# Nanobody designs against a Comamonas FKBP-type isomerase

The binder, a nanobody, covers a largely aromatic and aliphatic surface of an FKBP-type peptidyl-prolyl cis-trans isomerase from Comamonas, together with a loop rich in glycine and arginine. All structures and binding effects here come from computation, not from measurement.

Target sequence: MQWASVRAFLWALPSLFLALSGTAAAEVHSNGLIFESLVQGTGPSPTASDVIKVHYRGYFPDSGKEFDSSYARNRPIEFPLGSVIACWQEGTQRMRVGGKARFTCPPSLAYGTRGSGRVIPPNATLSFDVELLGIQGR

Starting nanobody: QVQLQESGGGLVQPGGSLRLSCAASGSTLSNYDVGWYRQVPGKERELVATIFVAPGTFFADSARGRFTISRGNAKNTVYLQMNNLKPEDTAVYYCWSQNVYDDGPDTWGQGTQVTVSS

Numbering is sequential along each chain, with no antibody scheme. Each design is made from, and compared with, the best design so far.

1. The predicted effect of D33S with D103Y is a large reduction in binding. In CDR1, D33 rests against target Y111 and hydrogen-bonds to it and to target S116, while D103 in CDR3 only grazes target R114. The variant cannot be placed reliably on the target. D33 is the likelier loss, though this design does not separate the swaps.

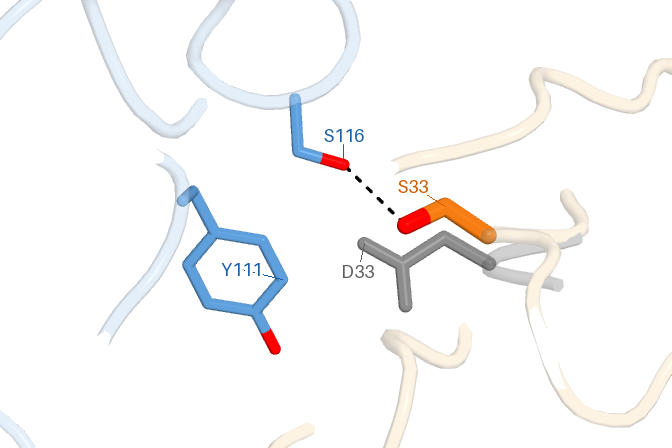
D33S beside target Y111 and S116, with the old side chain gray, the new one orange and target residues blue. Each close-up shows one of several predicted models, with close polar atoms joined by dashes; the description keeps to bonds found in a majority of the models.

2. Together, A54V and Q98G are predicted to make the nanobody bind far worse. A54 in CDR2 touches target I85 and Y111, and Q98 in CDR3 lies against target R114 and hydrogen-bonds to the G115 backbone. No dependable complex emerges. Glycine removes a bonding side chain and valine branches close to the backbone, so either could be responsible.

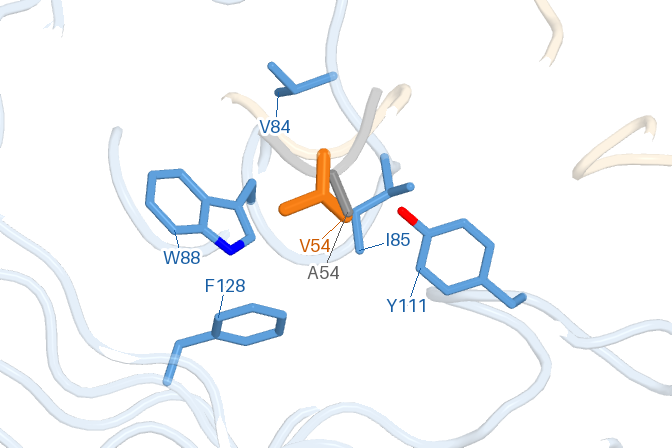
A54V among target V84, I85, W88, Y111 and F128.

3. The A54I, Q98R variant shows much poorer predicted binding. The same contacts are at stake, and its position on the target is again uncertain. Isoleucine shares valine's early branch, and arginine may be repelled by target R114, but neither explanation is tested alone.

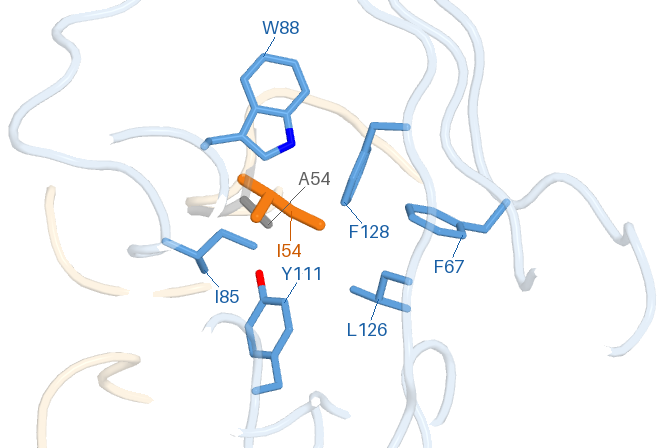
A54I among target F67, I85, W88, Y111, L126 and F128.

4. When introduced into CDR2, P55I greatly impairs modelled binding. Proline nestles against target I77, F79, V84 and W88, whereas the isoleucine variant finds no convincing fit. Since isoleucine is also hydrophobic, proline's compact ring or its restraint on the loop probably matters.

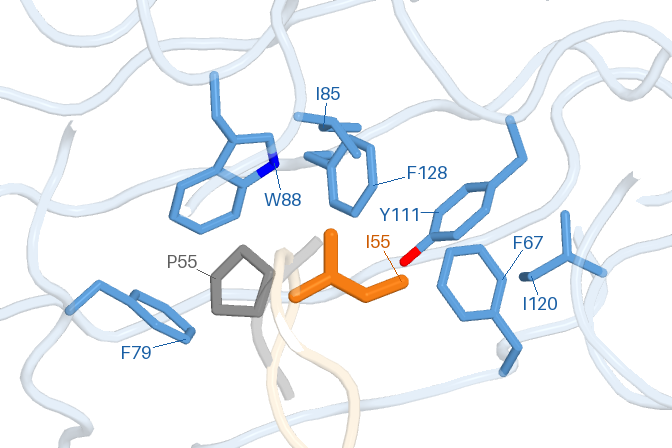
P55I with target F67, F79, I85, W88 and Y111.

5. Within the binder, D33N sharply decreases predicted affinity. Asparagine is nearly the same size as aspartate, yet the binding geometry becomes uncertain. This suggests that the hydroxyls of target Y111 and S116 favor a charged carboxylate as their hydrogen-bond acceptor.

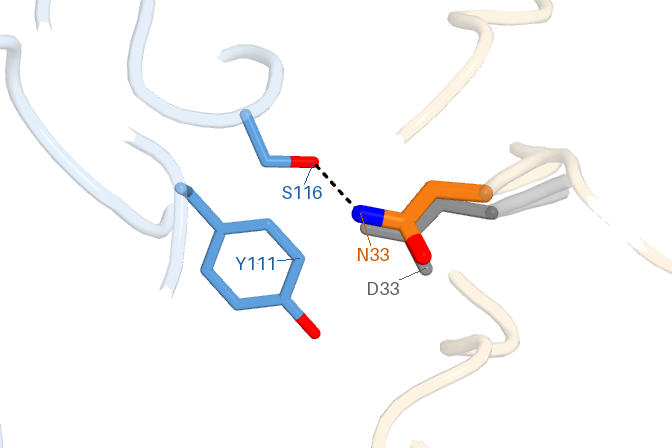
D33N beside target Y111 and S116.

6. The computed effect of T57P is a large loss of binding. T57 in CDR2 hydrogen-bonds to target R73 and, through its backbone, to target D68. The variant has no reliable placement. Proline lacks both a hydroxyl and a backbone NH, so it may break these bonds or distort the loop.

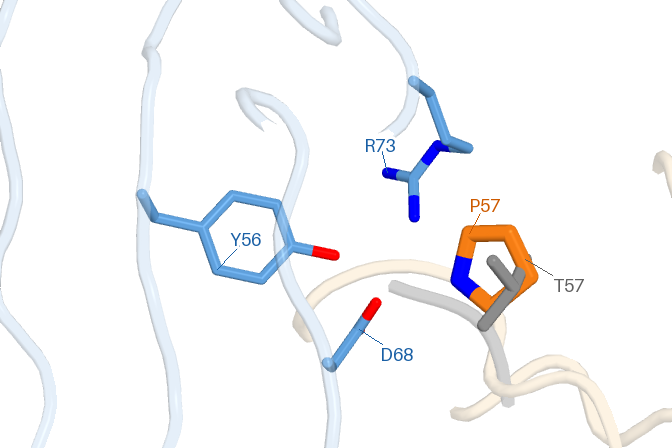
T57P near target Y56, D68 and R73.

7. V100Y and G104T, both in CDR3, are predicted to make the nanobody bind better. V100 touches only target Y111, while tyrosine also reaches I85 and A110 and hydrogen-bonds to the A110 backbone. T104 keeps glycine's backbone bond to target R114. Binder Y101 loses its bond to target V84, and binder D106 its salt bridge with target R114. Tyrosine's reach plausibly outweighs these losses, but neither swap is isolated. Both are carried forward.

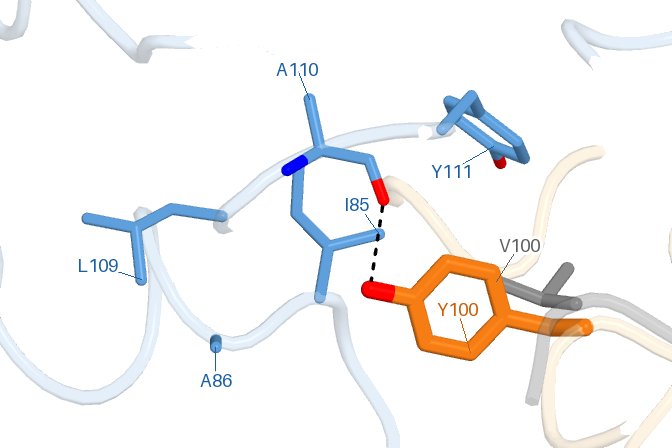
V100Y with target I85, A86, L109, A110 and Y111.

8. The P55Y, T57S variant shows far poorer modelled binding. Of the hydrophobic patch that proline covers, tyrosine touches only target F79. Serine keeps the backbone bond to target D68 but loses R73. Binder D33 and A54 also lose their hydrogen bonds to target Y111, suggesting that the bulky ring shifts the nanobody out of place.

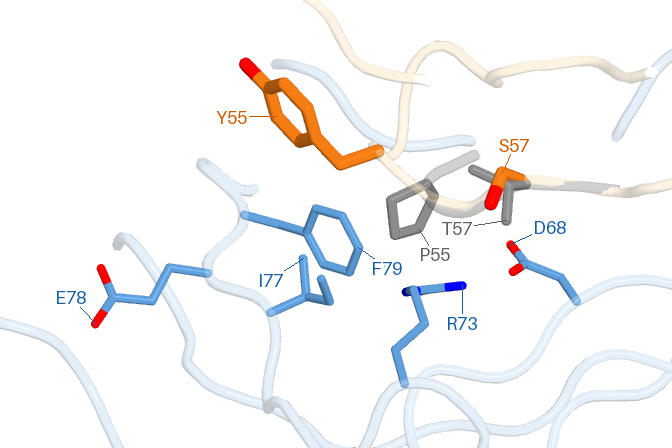
P55Y and T57S near target D68, R73, I77 and F79, with the old binder laid onto the new pose.

9. Introduced alone, T57M improves predicted binding. The backbone bond to target D68 survives, and the hydrogen bond to target R73 gives way to packing. Methionine's flexible chain probably suits the long hydrocarbon stem of arginine. M57 joins Y100 and T104 in the best design so far.

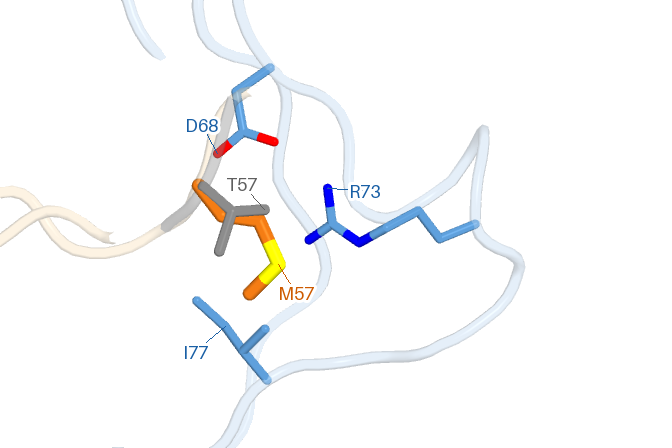
T57M beside target D68, R73 and I77.

10. Combining F52W with T104G greatly decreases expected affinity. F52 in CDR2 lies on target V119 and I120, and tryptophan adds target F67, D68 and a hydrogen bond to S116. Position 104 keeps its backbone bond to target R114. The contacts do not explain the loss, although glycine may leave CDR3 more flexible.

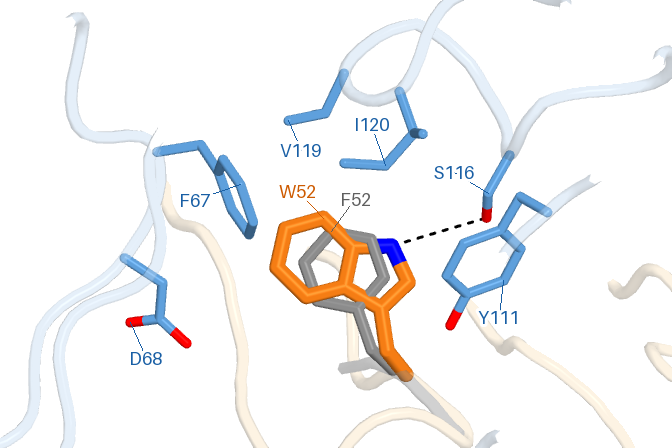
F52W among target F67, D68, S116, V119 and I120.

11. The effect of A54F with M57T is a large drop in computed binding. Phenylalanine extends beyond target I85 and Y111 to F67 and F128, but loses alanine's backbone hydrogen bonds to I85 and Y111. The rigid ring may push the loop away from these partners. Threonine also gives up the packing on target R73, so the cost may be shared.

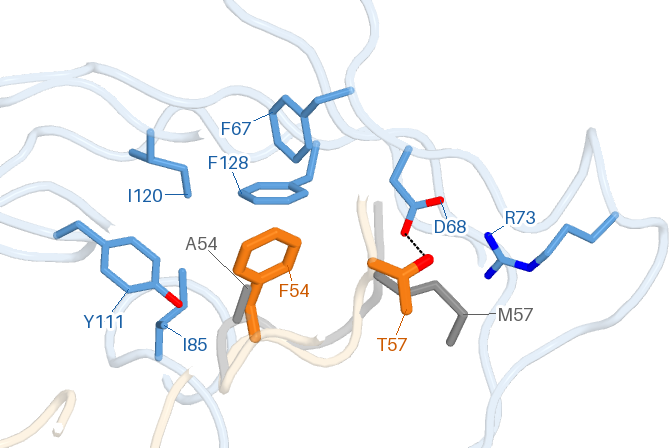
A54F and M57T with target F67, D68, R73, I85, Y111 and F128.

12. F52W paired with A54M is predicted to make the nanobody bind better. Methionine touches target F67, I85, Y111, I120 and F128 while preserving the backbone bonds to I85 and Y111. Its unbranched chain appears to fill this hydrophobic pocket without displacing the loop. W52 adds contact with target F67 and D68, while binder Y100 stops packing against target A110. Both swaps are kept.

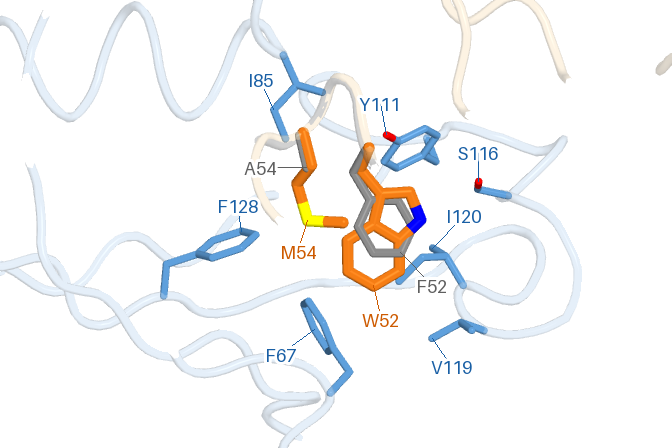
A54M and F52W among target F67, I85, Y111, V119, I120 and F128.

13. The D33M, V53E variant shows much weaker predicted binding, and no trustworthy complex is obtained. Methionine cannot reproduce aspartate's hydrogen bonds to target Y111 and S116. Glutamate puts a charge where V53 in CDR2 meets the nonpolar target V84. Either could account for the result.

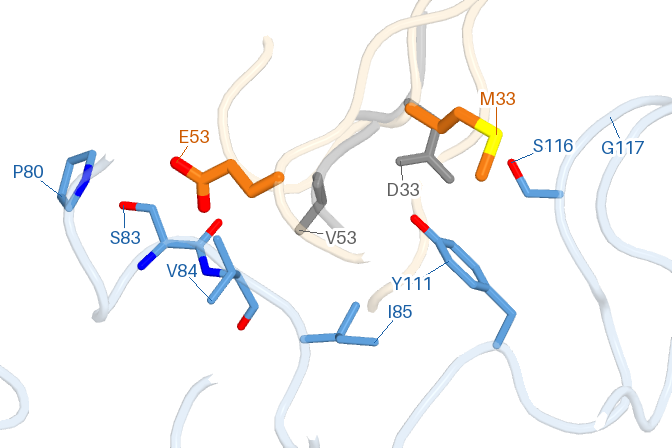
V53E and D33M near target V84, Y111 and S116, with the variant laid onto the earlier design's pose.

14. When introduced into the best design so far, M54N severely impairs modelled binding. Asparagine touches target V84 and I85 and bonds to the I85 backbone, but leaves F67, Y111, I120 and F128. Binder D33 also loses its hold on target Y111. A short polar amide seems poorly matched to this pocket.

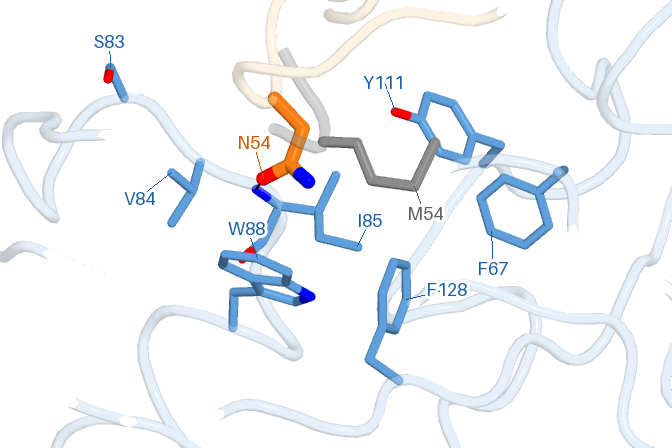
M54N among target F67, V84, I85, Y111 and F128.

15. Within the binder, M54N plus Y100S strongly decreases predicted affinity. Asparagine again gives up most of methionine's contacts. Serine makes no lasting contact, whereas tyrosine packs against target I85 and Y111 and bonds to A110. New contacts elsewhere, including binder W52 on target Y111, do not compensate. Because M54N is so costly alone, serine's share is unclear.

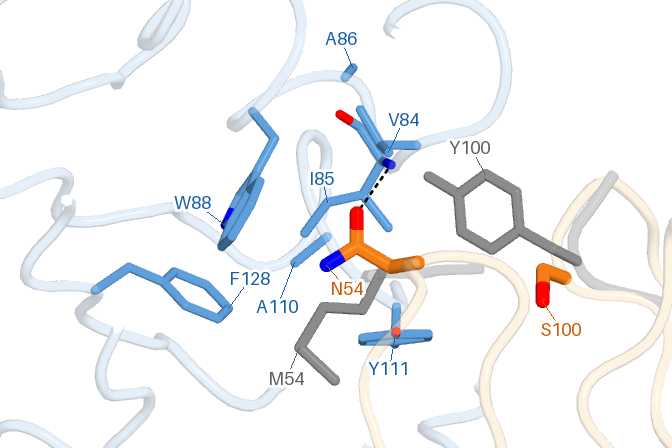
M54N and Y100S with target V84, I85, A110 and Y111.

16. The predicted effect of M54A is a large reduction in binding. Alanine still touches target I85 and Y111, but loses the backbone bonds to them and no longer reaches F67, I120 or F128. W52 remains in place, so the gain in design 12 appears to depend on methionine.

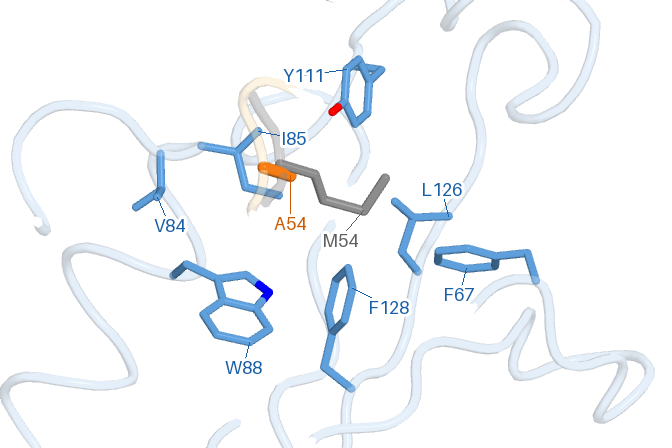
M54A among target F67, I85, W88, Y111 and F128.

The best design overall is design 12, which carries F52W, A54M, T57M, V100Y and G104T. It is predicted to bind far better than the starting nanobody, and its interface is modelled with confidence.

Final sequence: QVQLQESGGGLVQPGGSLRLSCAASGSTLSNYDVGWYRQVPGKERELVATIWVMPGMFFADSARGRFTISRGNAKNTVYLQMNNLKPEDTAVYYCWSQNYYDDTPDTWGQGTQVTVSS

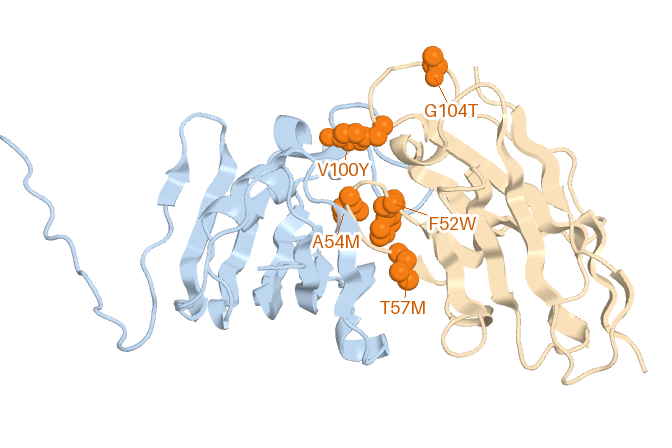
The whole final complex, with the target pale blue, the binder pale orange and side chains that differ from the start as orange spheres.

The predictions favor a binder that fits CDR2 into the target's hydrophobic pocket. Binder position 54 does best with a long, flexible, nonpolar side chain, methionine, that reaches target F67, I120 and F128 while keeping the backbone bonds to I85 and Y111. Proline suits position 55, against target I77, F79, V84 and W88, and methionine suits 57, against target R73. In CDR1, aspartate at 33 is favored for bonding to target Y111 and S116. Tryptophan at 52, tyrosine at 100 and threonine at 104 complete the preferred set, though their gains appear only in paired swaps.

The predictions argue against removing the carboxylate at 33, replacing P55, putting proline at 57, or using a small or polar residue at 54. Branched and aromatic residues at 54 also fare poorly, but only in combinations that leave their role uncertain. Added contacts alone do not ensure better predicted binding, particularly when backbone hydrogen bonds are lost in exchange.